# Designing a minibinder against an ATP synthase delta/epsilon domain

The chemical problem at this site was to cover a row of exposed β-strands, hydrophobic across the middle and charged at the edges. A helical binder had to lie flat on the nonpolar part while accommodating a mostly acidic rim. The target was an ATP synthase F1 complex delta/epsilon subunit N-terminal domain-containing protein from unclassified Candidatus Absconditabacteria, and the binder had 89 residues. All structures and binding effects described here came from computational prediction, and none was measured.

Target sequence: MLLRIVSIEGELYSGRVRKVSFPTPEGIVGVLPGHINLMTLLSPGKIAYLPESGELTSLEEFMEKSKKIDIKGGLALIEDNVVTITAE

Starting binder: DHYLFKKALEEAVRFLKRFKKKHGKSGLKTIKEILERFKEVNAEVFLELLAELGGDPDIRQVFIEVYEKFDKEGKLSEEFKEKFKKALQ

Predicted starting complex, target first:
């Protein structure tokens, strides 16, 4: 799954990931390969993502090993195993 | 949902305007890549973004480039082509 995170300052991340999660008004959304098409607003909180390496075995392991980016808002677009985030 | 759609459009317009202001022409490749994603995810939002952002000549040209790319790939319906042309006017 490809992830791209872009802020006003420029690109924060671009690469293959096993999972990404982000805060929305309806709660935290976790995205794995095969996720349906989605466009959603982001709430303040953390984007968490795990670069594609090794195995993902648990939520606890994901939260320990994932990289985090603090955001104040933005938008997420999910289509065809590509996740694009505009972050603030 | 009508409220969430409108809020998403407002956020997209705000981000793209600010990004273009910050980066100028050097940001147009990134804007193009983001707009390609909007077209793939939600063609209606893409057309509304053209209506809101097409006053900027550089961004307007990026919309035309995205349109031409998808046209070459055979991904555009006749209905979408008509709507794009109308929004471009």

In the starting model, binder helix 1 ran over target V6, I8 and L41, while helices 2 and 3 covered M39, L75 and L77. Salt bridges reached target R4, E9, E79 and E88. Each step was made on the best design so far and compared with it.

## Step 1: E to L at position 11, K to R at position 22

In helix 1, binder E11 lay against target L41 and G74, close to the like-charged E88. Binder K22 rested on target I8 and paired with E9. Predicted affinity fell sharply. R22 kept the salt bridge, but L11 only grazed its neighbours, so lost packing may have outweighed any relief of repulsion.

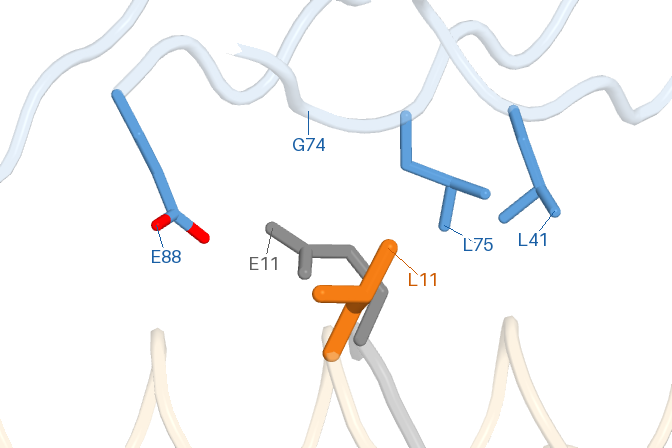
E to L at position 11 beside target L41, G74, L75 and E88, with the old side chain gray, the new one orange and target residues blue. Each close-up shows one of several predicted models, with close polar atoms joined by dashes; the text follows the consensus of the predictions, so the two can differ.

## Step 2: K to R at position 22, R to P at position 37

Binder K22 paired with target E9, while R37, in helix 2, paired with target E79 and leaned on T84. The variant came out behind in the prediction. R22 again held its partner, whereas P37 touched only target L77. Proline was the likelier cause, since it has no charge and disrupts helical hydrogen bonding.

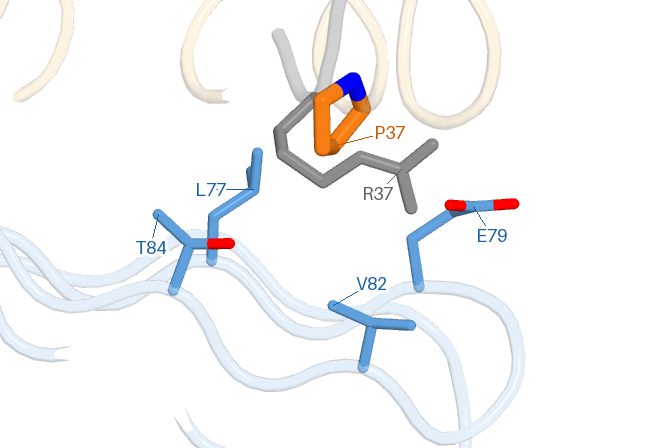
R to P at position 37 with target L77, E79, V82 and T84.

## Step 3: L to N at position 4, E to Q at position 40

Binder L4, in helix 1, brushed target E26 and L41, and E40, in helix 2, sat against the like-charged target E79. The changes were predicted to be neutral and were not kept. N4 made no stable contact, and Q40 still touched E79. Either both positions mattered little or their effects cancelled.

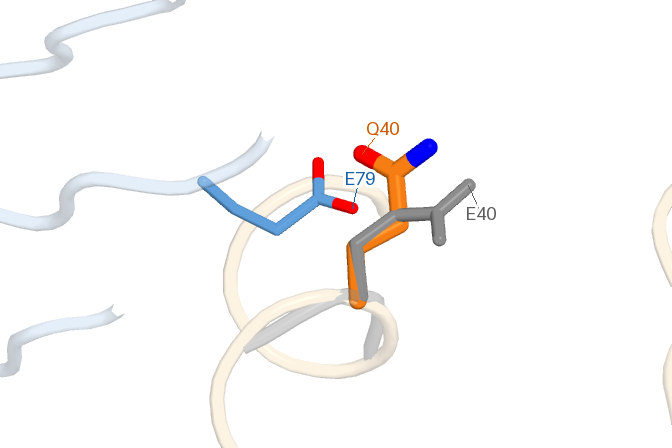
E to Q at position 40 beside target E79.

## Step 4: R to K at position 18, V to N at position 41

Binder R18, in helix 1, lay on target I8 and paired with E88, while V41, in helix 2, contacted target L77 and E79. Predicted affinity decreased greatly, and the binder could no longer be placed reliably. A polar amide against leucine was a plausible cause, as was the shorter reach of lysine.

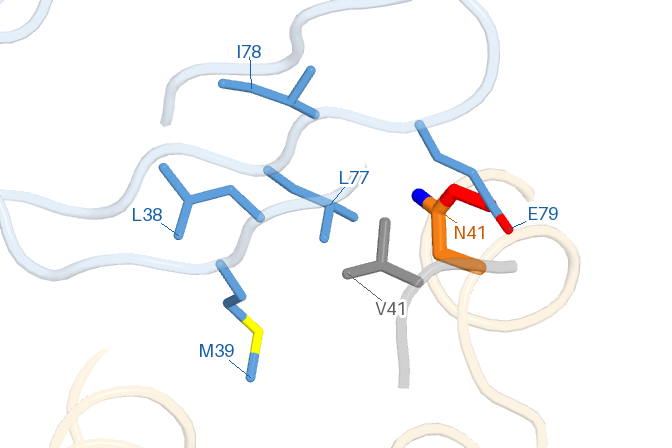
V to N at position 41 among target L38, M39, L77, I78 and E79.

## Step 5: F to W at position 38, E to H at position 40

Binder F38, in helix 2, covered target M39, L75 and L77, and E40 adjoined target E79. This pair was expected to hurt badly. With no trustworthy binding mode to inspect, I could only suspect that the indole was too bulky for this flat patch, without excluding the histidine.

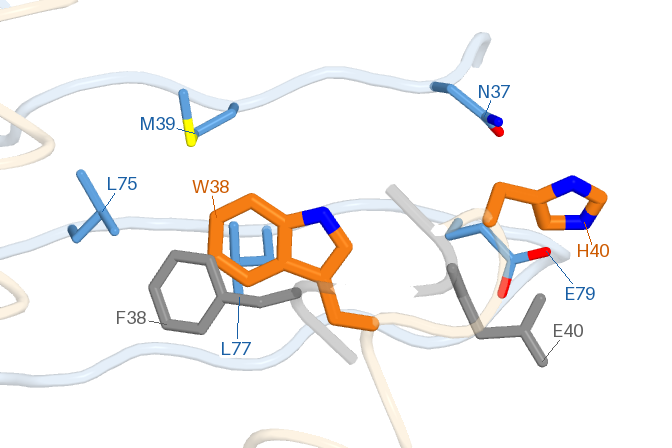
F to W at position 38 and E to H at position 40, overlaid on the earlier pose, with target M39, L75, L77 and E79.

## Step 6: K to E at position 21, V to M at position 45

Binder K21, in helix 1, had no lasting target contact, and V45, in helix 3, touched target M39. Predicted affinity rose, and both changes were carried forward. E21 stayed off the interface and M45 remained on M39. Elsewhere, binder E11 reached target L75, I34 reached T86, and R37 gained a hydrogen bond to the V82 backbone. The longer methionine may have seated the helices better, although neither change was tried alone.

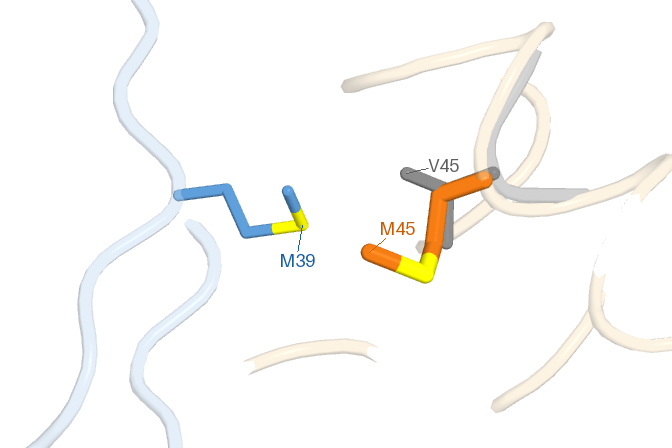
V to M at position 45 beside target M39.

## Step 7: I to N at position 34, N to Y at position 42

Binder I34, in helix 2, rested on target T86, and N42, in the following loop, on target M39. The prediction put this variant far behind and left its placement uncertain. Asparagine may have removed hydrophobic support from helix 2, or tyrosine may have crowded the loop.

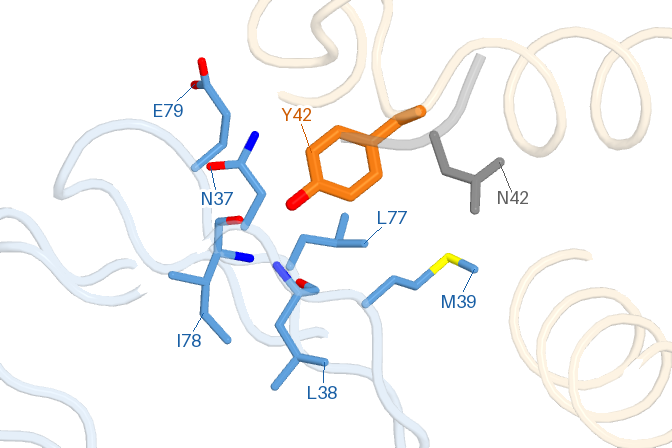
N to Y at position 42, overlaid on the earlier pose, near target L38, M39 and L77.

## Step 8: H to F at position 23, F to M at position 38

Binder H23, in helix 1, hydrogen-bonded to the backbone of target I8, and F38 spanned target M39, L75 and L77. The changes were predicted to be strongly deleterious. F23 touched I8 and G10 but could not hydrogen-bond, and M38 missed L75. Binder T30 gained contacts with target R4 and V6, while F19, I34 and R37 each lost one. Together these suggested a shifted, poorer fit.

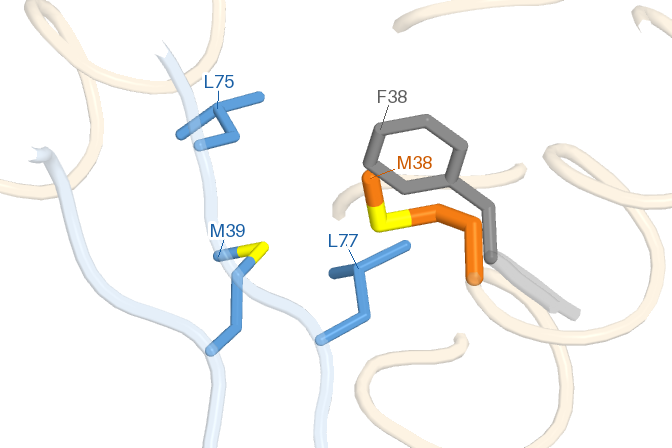
F to M at position 38 over target M39, L75 and L77.

## Step 9: F to L at position 15, K to R at position 22

Binder F15, in helix 1, covered target V6, S7, I8 and T86, and K22 paired with target E9. Predicted affinity fell steeply, and no dependable complex emerged. Because R22 had preserved its contacts in earlier models, the loss of the broad aromatic ring seemed the likelier explanation.

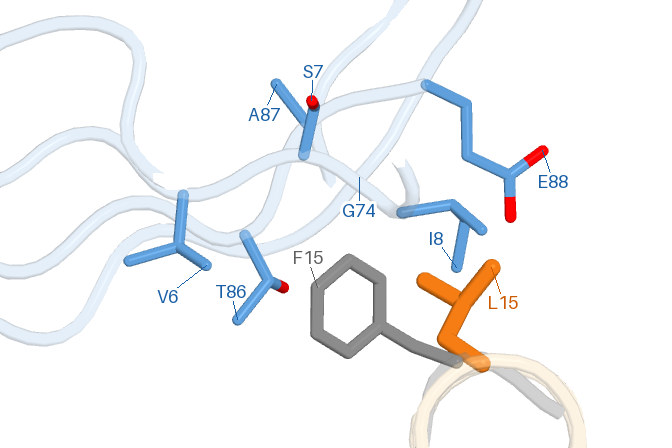
F to L at position 15, overlaid on the earlier pose, with target V6, S7, I8 and T86.

## Step 10: K to R at position 7, R to K at position 37

Binder K7, in helix 1, touched target L41. R37 now paired with target E79, lay against V82 and T84, and hydrogen-bonded to T84 and the backbones of E79 and V82. There was a large decrease in predicted affinity. R7 still touched L41, but K37 retained only the salt bridge. Charge alone apparently could not replace a guanidinium group donating several hydrogen bonds at once.

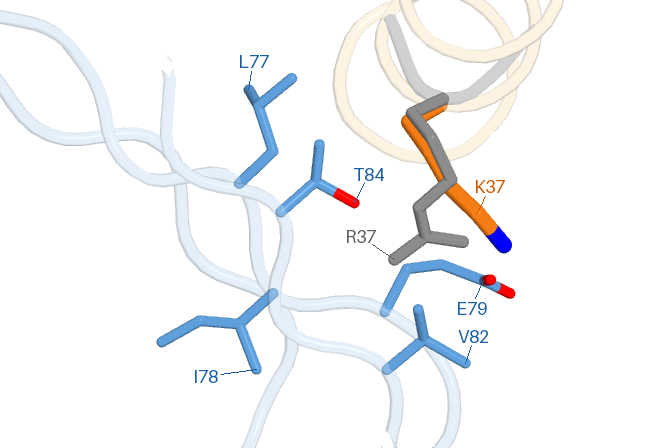
R to K at position 37 with target E79, V82 and T84.

## Step 11: K to R at position 22, I to L at position 34

Binder K22 contacted target I8 and E9, and I34 contacted target T86. This variant came out ahead in the prediction and became the best design so far. R22 and L34 kept the same partners, so the contacts did not explain the gain. Leucine's greater helix propensity may have contributed. The result also suggested that R22 had not caused the earlier losses.

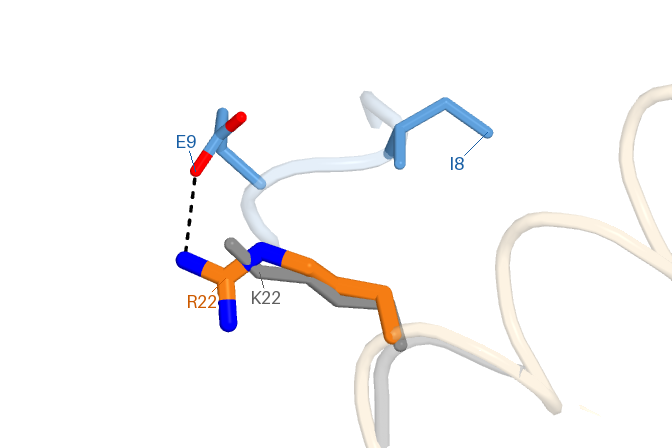
K to R at position 22 beside target I8 and E9.

## Step 12: N to S at position 42, F to L at position 63

Binder N42 touched target M39, whereas F63, in helix 4, had no persistent target contact. Predicted affinity decreased markedly. Neither new residue held onto the target. The lost M39 contact could have mattered, but so could weakened packing within the binder around position 63.

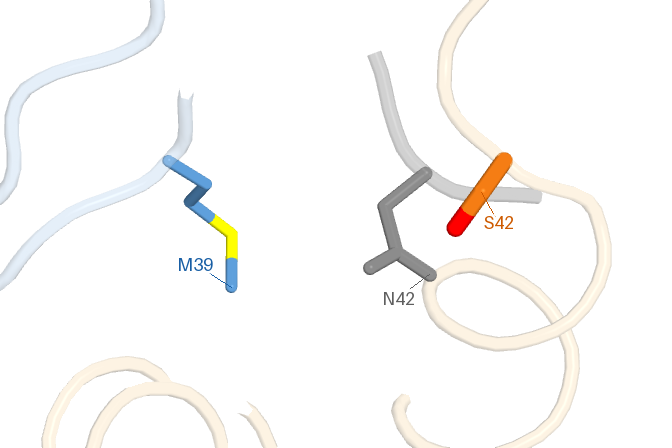
N to S at position 42 beside target M39.

## Step 13: R to P at position 37, L to A at position 50

Binder R37 engaged target E79, V82 and T84, while L50, in helix 3, was off the interface. The pair was predicted to be highly deleterious. P37 merely skimmed T84, and binder E11 lost target L75. Losing the arginine network probably dominated, though A50 might also have loosened the fold.

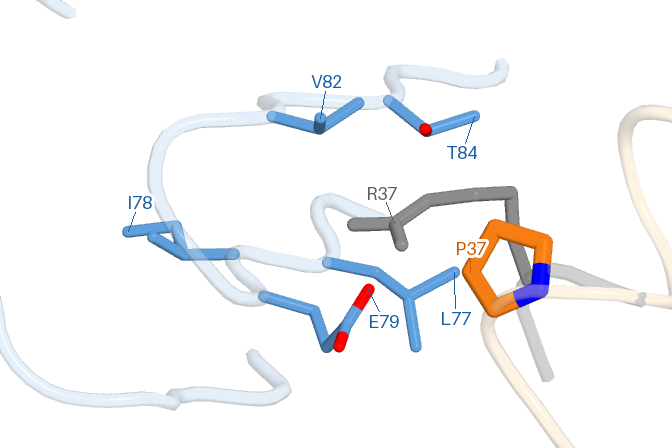
R to P at position 37 with target L77, E79, V82 and T84.

## Step 14: R to P at position 37, E to A at position 40

Binder R37 paired with target E79, and E40 placed a like charge nearby. The changes were expected to hurt severely. P37 lay on target L77 and T84, and A40 on E79. Helix 1 gained contacts, but binder V41 lost target L77 and N42 lost M39. Removing the repulsion evidently did not compensate for the proline.

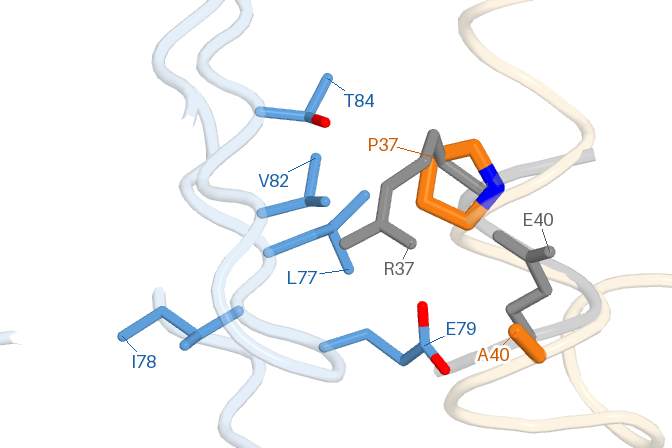
R to P at position 37 and E to A at position 40 near target L77, E79, V82 and T84.

## Step 15: K to R at position 32, R to P at position 37

Binder K32, in helix 2, made no regular target contact, while R37 bonded to target E79, V82 and T84. This variant finished well behind in the prediction. R32 stayed off the interface, and P37 reached only target L77. The other change being so conservative, proline again looked responsible.

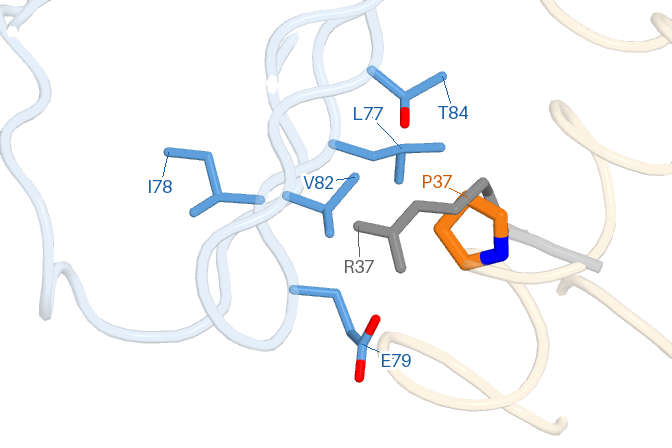
R to P at position 37 with target L77, E79, V82 and T84.

## Step 16: F to Y at position 19, N to S at position 42

Binder F19, in helix 1, covered target V6 and I8, and N42 touched target M39. Predicted affinity was essentially unchanged, and the variant was not kept. Y19 also reached target S7, S42 only grazed M39, and binder V41 lost target L77. Unless tyrosine masked a cost, serine was tolerable, which pointed to L63 as the problem in step 12.

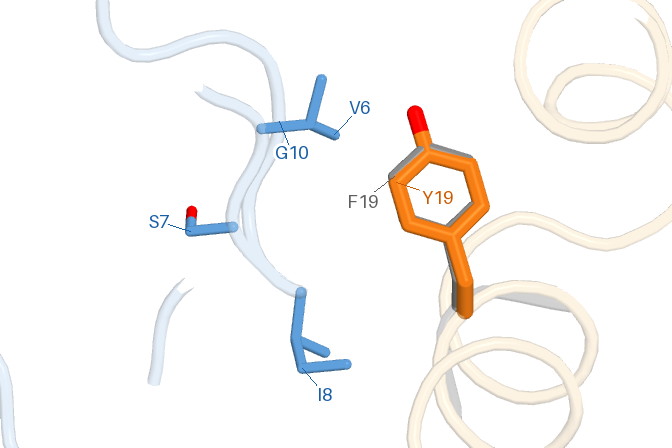
F to Y at position 19 over target V6, S7, I8 and G10.

## The final design

The best design overall came from step 11, with higher predicted affinity than the start and a confidently modelled interface. It carried K to E at position 21, K to R at position 22, I to L at position 34 and V to M at position 45.

Final binder: DHYLFKKALEEAVRFLKRFKERHGKSGLKTIKELLERFKEVNAEMFLELLAELGGDPDIRQVFIEVYEKFDKEGKLSEEFKEKFKKALQ

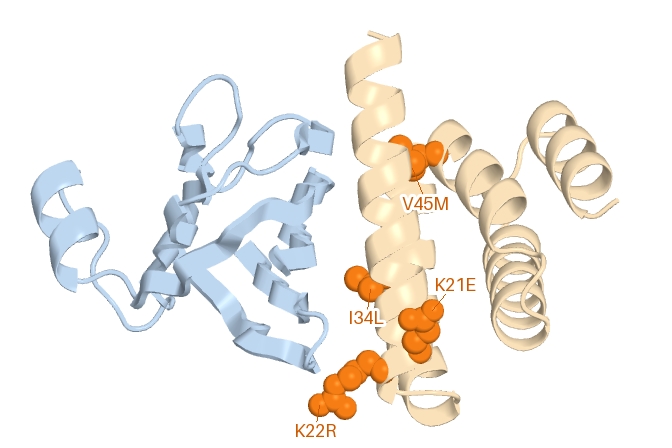
The final complex, with the target pale blue, the binder pale orange and side chains that differ from the start as orange spheres.

## What this target wants from a binder

The predictions favored two hydrophobic patches on the binder. Aromatic rings at positions 15 and 19 covered target V6 and I8, with either F or Y acceptable at 19. F38, V41 and M45 covered target M39, L75 and L77, and L34 rested on T86 between the patches.

At the rim, the clearest predicted preference was for arginine at binder position 37, bonding to target E79, V82 and T84. The best model also paired binder R18 with target E88, R22 with E9 and E33 with R4. It kept H23 on the target I8 backbone and E11 against L41, G74 and L75.

The predictions disfavored proline or lysine at position 37. With less certainty, because changes always came in pairs, they also disfavored leucine at 11 or 15, resizing F38, asparagine at 34 or 41, tyrosine at 42, losing the hydrogen bond at 23, and trimming the binder's own hydrophobic residues such as F63.